# Reading the interface of a minibinder for AadA

The target is a protein from Pseudomonadota, annotated as containing the C-terminal domain of the adenylyltransferase AadA; the sequence used here may be a single domain of it. The site is a largely helical surface, formed mainly by segments near the two ends of the chain, where nonpolar and charged side chains lie together.

Target sequence: MLTLARMWRTSTTGDFITKDAAATWAANQMPDQEAGTLIHAREAYLGKVRDDWGNRQSASERTATFLRQRVLELL

Starting binder, 85 residues: HSFSSAFSEEEEAATEEAMEEVDKLLKELKNGDIKDKYAEVKSMFRDLKDEFKSAKKKGSASKEVAAEALKLLKKLIKKMLQMAA

Co-folded model of the target and the binder:
Amino acid sequence: MLTLARMWRTSTTGDFITKDAAATWAANQMPDQEAGTLIHAREAYLGKVRDDWGNRQSASERTATFLRQRVLELL
Amino acid sequence: HSFSSAFSEEEEAATEEAMEEVDKLLKELKNGDIKDKYAEVKSMFRDLKDEFKSAKKKGSASKEVAAEALKLLKKLIKKMLQMAA
Repeated sequence: MLTLARMWRTSTTGDFITKDAAATWAANQMPDQEAGTLIHAREAYLGKVRDDWGNRQSASERTATFLRQRVLELL
Repeated sequence: HSFSSAFSEEEEAATEEAMEEVDKLLKELKNGDIKDKYAEVKSMFRDLKDEFKSAKKKGSASKEVAAEALKLLKKLIKKMLQMAA
């Protein structure tokens, strides 16, 4: 999920940024639900929250689908 | 192999093939006019490999997400090489 955000940034701007910065950048351009899921992934990556995806599988899939489509349309 | 195992094995084999293709494209990038981008693209590739291995170990549905992301990375590198040519 976070690496998809990195790819979206690079496909859009040509530059390369960190996973945590890419998550913030992408979240500002996403619907609120998908953005919240991406920010949760960012917080888990940073060790600020537990990595508890058991109840979040559908949300994770929707967020990944959104990000994949954004990258695919720029390639 | 059962058809259930073949479904999982087919997805894994396709992902490993995509990884091999990305490796080849990274060599082209390293030796080409845009070699200054090599470290960053290699970093993305390593992250995706780690995500796929982690999801595979956990038996997580996110394995498919990581596999699709690897295919997109392949396309991104091809586009970068085309634009440099």

Every structure and outcome here comes from computer prediction, with no binding assay behind it. Each variant is made from the current lead, initially the starting binder, and compared with it.

## The helical contacts

The first variant makes the swaps Leu72Met and Leu76Ala in the binder's third helix. Leu72 rests against target Arg68, Val71 and Leu72, and Leu76 against target Leu75. Computed binding goes down sharply, and the starting binder remains the lead. No reliable bound arrangement emerges, so new contacts cannot be described. Shortening one leucine and making the other more flexible may undermine a nonpolar patch.

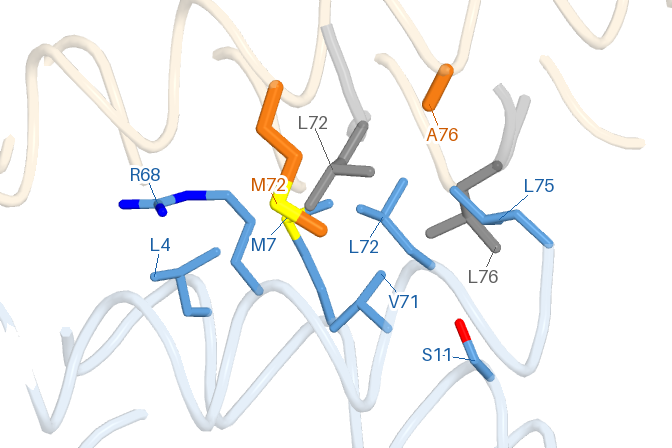
Leu72Met and Leu76Ala near target Arg68, Val71, Leu72 and Leu75, with old side chains gray, new ones orange and target residues blue. Throughout, dashed lines are the polar contacts of just the one model drawn; only those that persist from model to model count as bonds in the text.

Next come Val41Phe and Ser60Gly. Val41, in the second helix, touches target Phe16, while Ser60, in the following loop, has no lasting target contact. This variant outperforms in silico and becomes the current lead. Phe41 still meets Phe16, and Gly60 makes no stable contact. Aromatic packing or a more flexible loop could help, but the contacts do not say which.

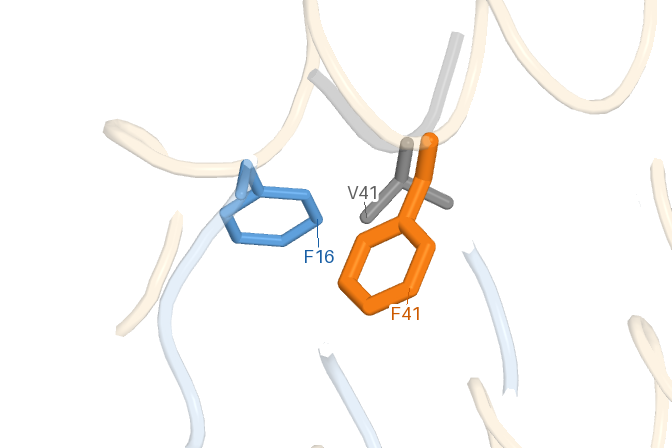
Val41Phe beside target Phe16.

## The loop and the start of the third helix

Ala61Leu changes a loop residue lying against target Gln57 and Glu61, and Val65Ser changes a third-helix residue touching target Ala64. The pair is expected to enhance affinity greatly, and both swaps are kept. Leu61 reaches target Met1 and Leu4, while Ser65 hydrogen-bonds to target Glu61 and Arg68. Binder Gly59 also gains a backbone hydrogen bond with Met1, and binder Ser62 bonds to target Glu61. The likely benefit is a better match, with leucine facing nonpolar groups and hydroxyls facing charged ones.

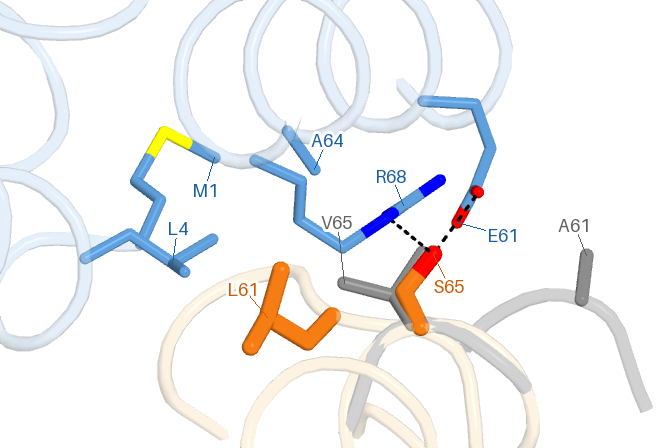
Ala61Leu and Val65Ser near target Met1, Leu4, Glu61, Ala64 and Arg68, with the old binder superimposed on the new pose.

Gly59Glu and Ala69Ser follow. Gly59 has its backbone bond to target Met1, and Ala69 touches target Leu4. The result is a better predicted binder, which takes over as lead. Glu59 hydrogen-bonds to the backbone of target Met1 and Leu2 and to target Ser60, and lies against Met1 and Trp53. Ser69 bonds to target Arg68, while binder Leu61 trades Leu4 for target Ser60, Glu61 and Ala64. The wider polar network plausibly explains the gain, though neither swap is tested alone.

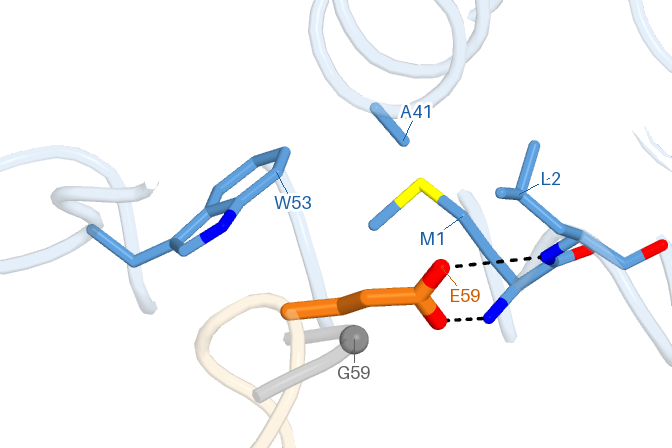
Gly59Glu with target Met1, Leu2, Ala41 and Trp53.

## The rim of the interface

Phe7Thr alters a first-helix residue with no persistent target contact. It comes with Lys79Arg, where the lysine touches target Leu75 and hydrogen-bonds to the backbone of target Leu74. Computed binding is essentially unchanged, so the lead stays. Thr7 makes no lasting contact, and Arg79 keeps the packing without the hydrogen bond, which suggests that this bond matters little.

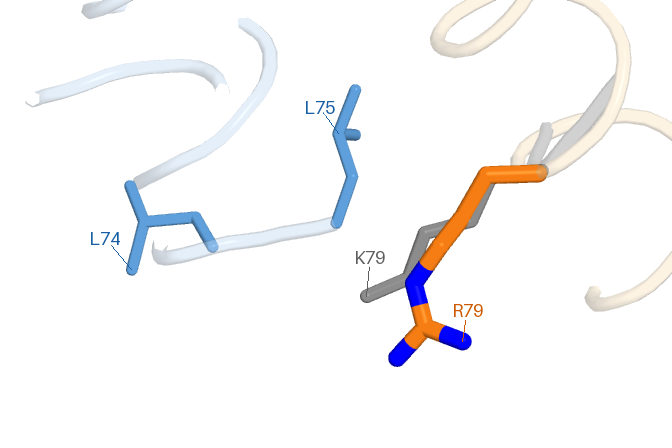
Lys79Arg beside target Leu74 and Leu75.

Lys79Arg is now paired with Ser5Glu, at a loop position that does not engage the target. The variant performs on a par with the lead in silico and is not adopted. Glu5 stays uninvolved, and Arg79 again touches only target Leu75, apparently an adequate substitute for lysine.

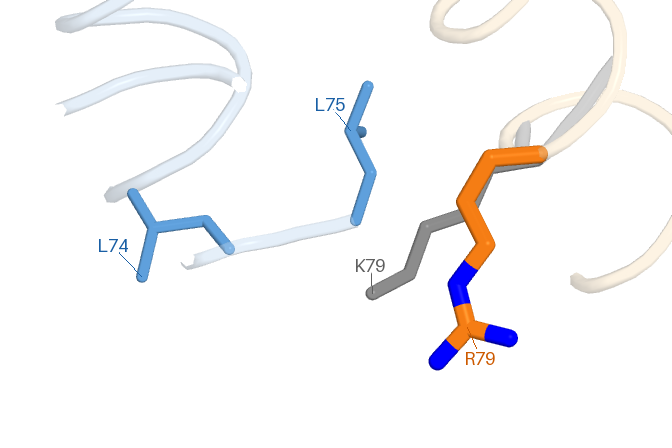
Lys79Arg, from the variant with Ser5Glu, near target Leu74 and Leu75.

## The second helix and its neighboring loop

Ser43Asn and Ser62Asn replace serines that hydrogen-bond to target Arg6 and Glu61, respectively. They are predicted to destabilize the complex severely and are dropped. Asn43 keeps the Arg6 bond, but Asn62 loses contact, and binder Glu59 lets go of target Met1 and Leu2. Gains elsewhere, including a salt bridge from binder Asp47 to Arg6, do not compensate. A disturbed loop seems the likelier cause.

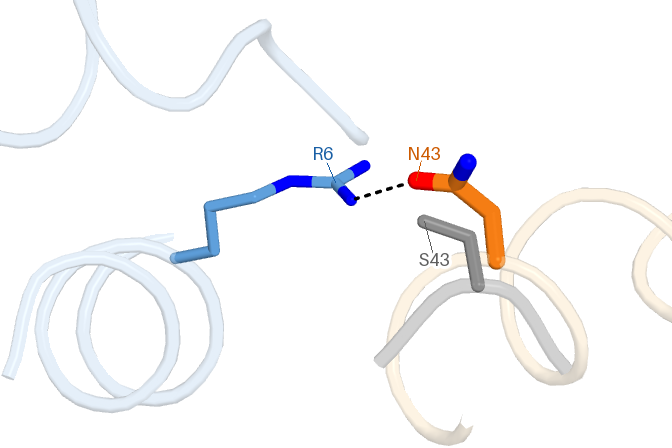
Ser43Asn beside target Arg6.

Another variant combines Glu40Tyr with Ser62Asp. Glu40 forms a salt bridge with target Arg6 and touches Phe16, while Ser62 holds target Glu61. It underperforms badly in silico, leaving the lead in place. Tyr40 packs against target Arg6, Thr10 and Phe16 and bonds to Thr10 and the Ile17 backbone, but the salt bridge goes, and binder Phe41 and Met44 lose Phe16. Asp62 disengages and may be repelled by Glu61. Since neutral asparagine also disengaged, serine's small hydroxyl-bearing side chain probably matters too.

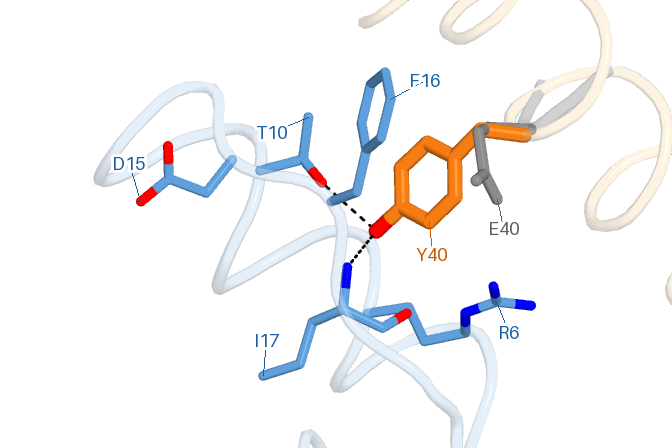
Glu40Tyr among target Arg6, Thr10, Asp15, Phe16 and Ile17.

Asp47Glu lengthens the binder's salt-bridge partner for target Lys19, and Glu59Tyr replaces the residue bonded to the target's first residues. Computed binding goes down, and neither is kept. Glu47 retains Lys19 and adds target Arg6 and Thr3. Tyr59 packs against target Leu2, Ala41 and Trp53 but gives up the backbone bonds to Met1 and Leu2. Exposed backbone at the start of a helix may suit a carboxylate better than a ring.

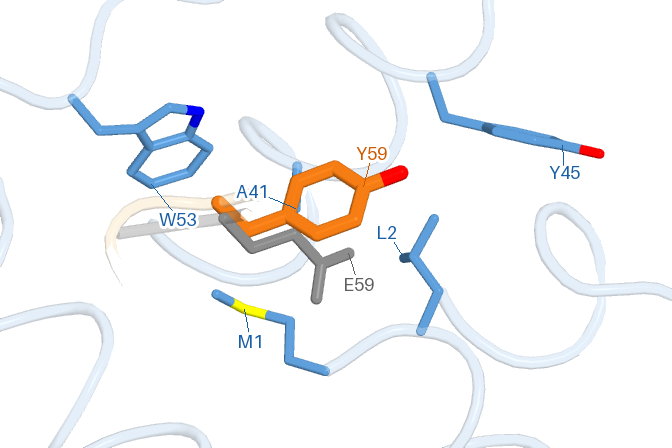
Glu59Tyr with target Met1, Leu2, Ala41, Tyr45 and Trp53.

## Around target Arg68 and Phe16

The next swaps are Gly60Phe and Glu68Arg. Gly60 only grazes target Trp53, Gln57, Ser60 and Glu61, and binder Glu68 lies against target Arg68. The variant is a poorer predicted binder and is set aside. Phe60 settles against Trp53 and Gln57, and the new arginine still touches target Arg68. Adjacent positive charges, or the loss of glycine's backbone freedom, could outweigh the added packing.

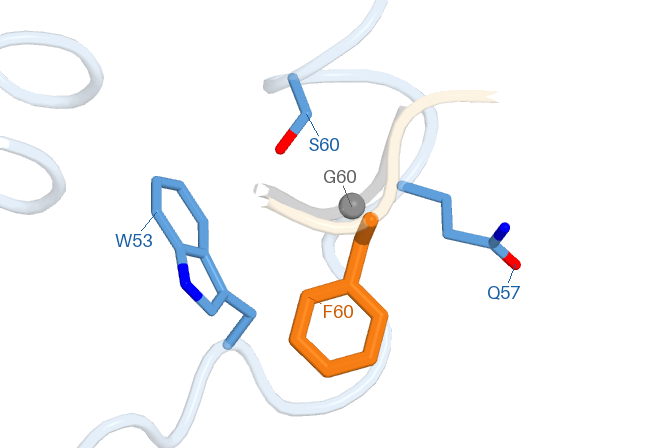
Gly60Phe near target Trp53, Gln57 and Ser60.

Met44Asn changes a residue nestled among target Thr3, Arg6, Met7 and Phe16, while Glu68Tyr again changes the neighbor of target Arg68. Together they are expected to reduce affinity substantially, so the lead stands. Tyr68 maintains its contact, but Asn44 reaches only Thr3. Binder Lys37 and Phe41 shift off Phe16, and binder Glu40 loses its salt bridge. A short polar side chain probably cannot fill the space that methionine occupies.

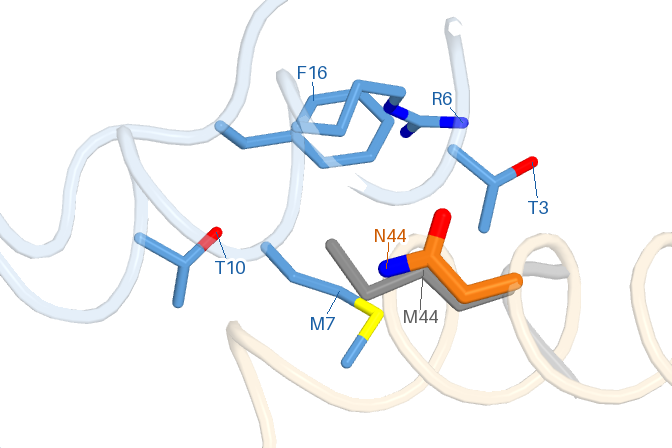
Met44Asn with target Thr3, Arg6, Met7, Thr10 and Phe16.

Phe41Val restores the original residue opposite target Phe16, and Lys79Tyr replaces the lysine by target Leu74 and Leu75. Predicted binding holds about level, and the lead is retained. Val41 still touches Phe16, and Tyr79 touches Leu75 without the backbone bond. Unless the swaps offset each other, position 41 does not require an aromatic ring.

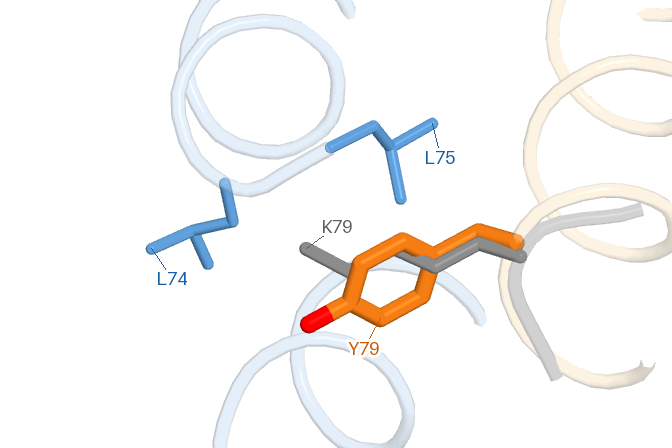
Lys79Tyr beside target Leu74 and Leu75.

In Lys57Glu with Glu68Asp, the old lysine just brushes target Gln57 and the old glutamate rests on target Arg68. Computed binding falls steeply, and both are discarded. Glu57 has no lasting contact, and Asp68 scarcely reaches Arg68. Aspartate keeps the charge, so reach may matter here, although the charge reversal at binder position 57 could also be responsible.

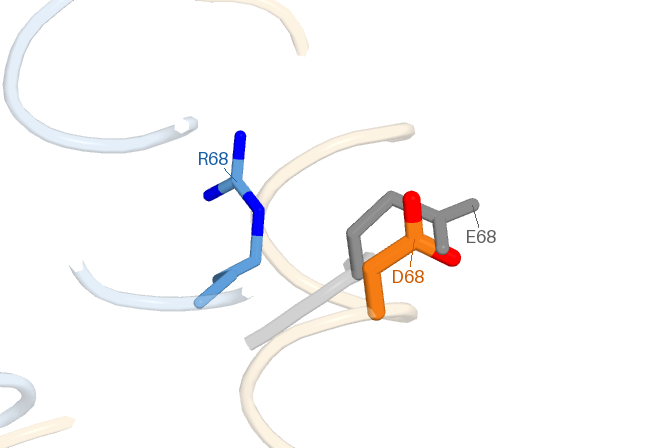
Glu68Asp beside target Arg68.

## The binder's leucines

Leu48Tyr and Leu76Phe introduce rings where Leu48 touches target Thr3 and Leu76 touches target Met7, Ser11 and Leu75. Strong destabilization of the complex is predicted, and the lead is unchanged. Tyr48 adds Met7, while Phe76 exchanges Ser11 for target Thr10. These contacts do not explain the drop, though bulky rings may crowd the space around Met7.

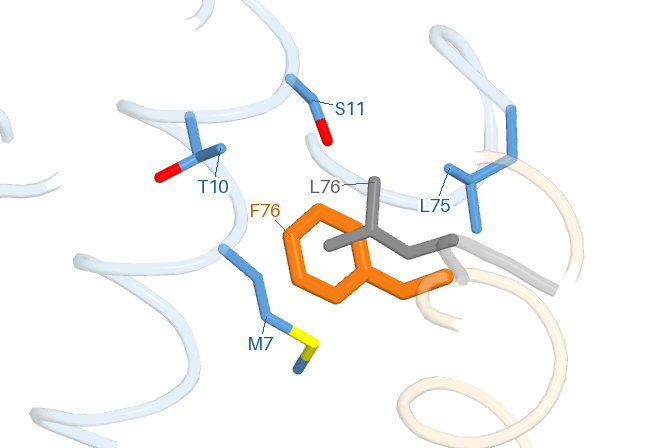
Leu76Phe among target Met7, Thr10, Ser11 and Leu75.

Leu61Glu and Leu73Arg introduce charges. Leu61 sits against target Met1, Ser60, Glu61 and Ala64, and Leu73 against target Met7. This is a much poorer predicted binder and is not carried forward. Its placement on the target is too uncertain to interpret. Burying charges is generally costly, and the new glutamate might also repel target Glu61.

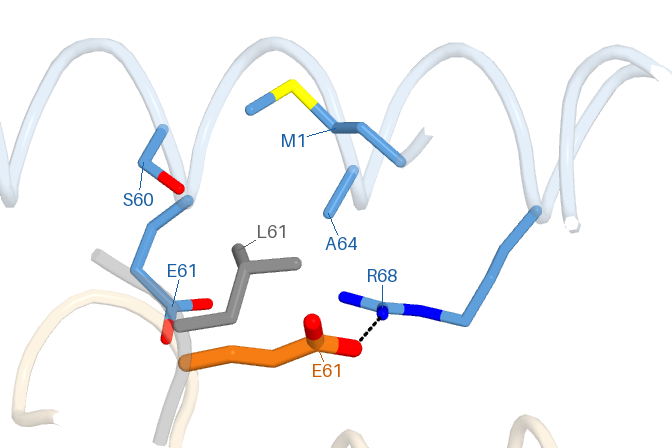
Leu61Glu with target Met1, Ser60, Glu61, Ala64 and Arg68.

Ser43Gln replaces the serine bonded to target Arg6, and Leu48Ser replaces the leucine on target Thr3. The variant underperforms in silico, so the lead holds. Gln43 only skims Arg6, and Ser48 hardly meets Thr3 or Met7. Binder Glu51 gains a bond to Thr3, but binder Met44 loses that residue. Looser packing and the missing Arg6 bond could both contribute.

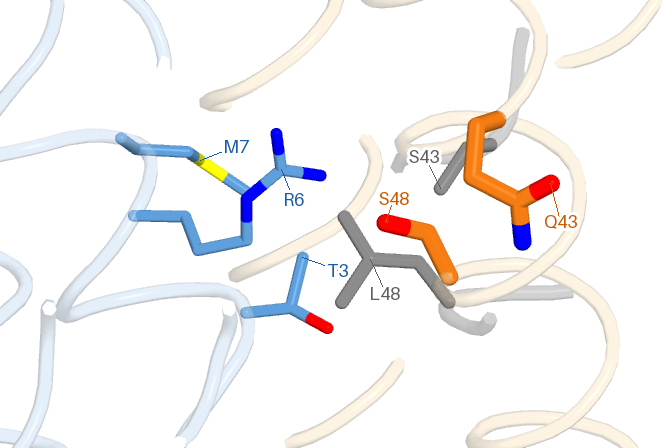
Leu48Ser and Ser43Gln near target Thr3, Arg6 and Met7.

## What the target asks of a binder

The best design carries Val41Phe, Gly59Glu, Ser60Gly, Ala61Leu, Val65Ser and Ala69Ser. It is a far better predicted binder than the starting sequence, and its interface is modelled with confidence.

Final sequence: HSFSSAFSEEEEAATEEAMEEVDKLLKELKNGDIKDKYAEFKSMFRDLKDEFKSAKKKEGLSKESAAESLKLLKKLIKKMLQMAA

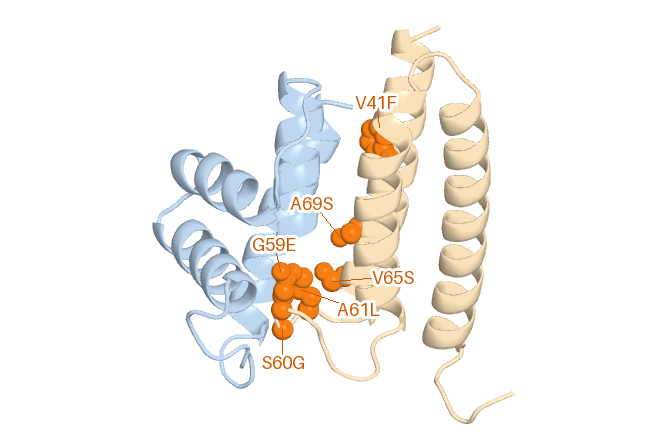
The final complex, with the target pale blue, the binder pale orange and side chains that differ from the start as orange spheres.

Because the swaps come in pairs, preferences at single positions remain inferences. The predictions favor a nonpolar core of binder Met44 and leucines 48, 72, 73 and 76, covering target Thr3, Met7, Phe16, Val71, Leu72 and Leu75, with binder Leu61 against target Met1 and Ala64.

Around that core, they favor serines at binder positions 62, 65 and 69 for target Glu61 and Arg68, and binder Glu59 for the backbone of target Met1 and Leu2. They also favor keeping binder Gly60, Glu68 beside target Arg68, Glu40 and Ser43 facing target Arg6, and an acidic residue at 47 facing target Lys19. Binder positions 5, 7, 41 and 79 appear tolerant of the swaps tried.

The predictions argue against shrinking the core residues, making them polar or charged, or enlarging them into rings. They also disfavor replacing binder Ser62, or trading the polar anchors at binder positions 40 and 59 for aromatic packing.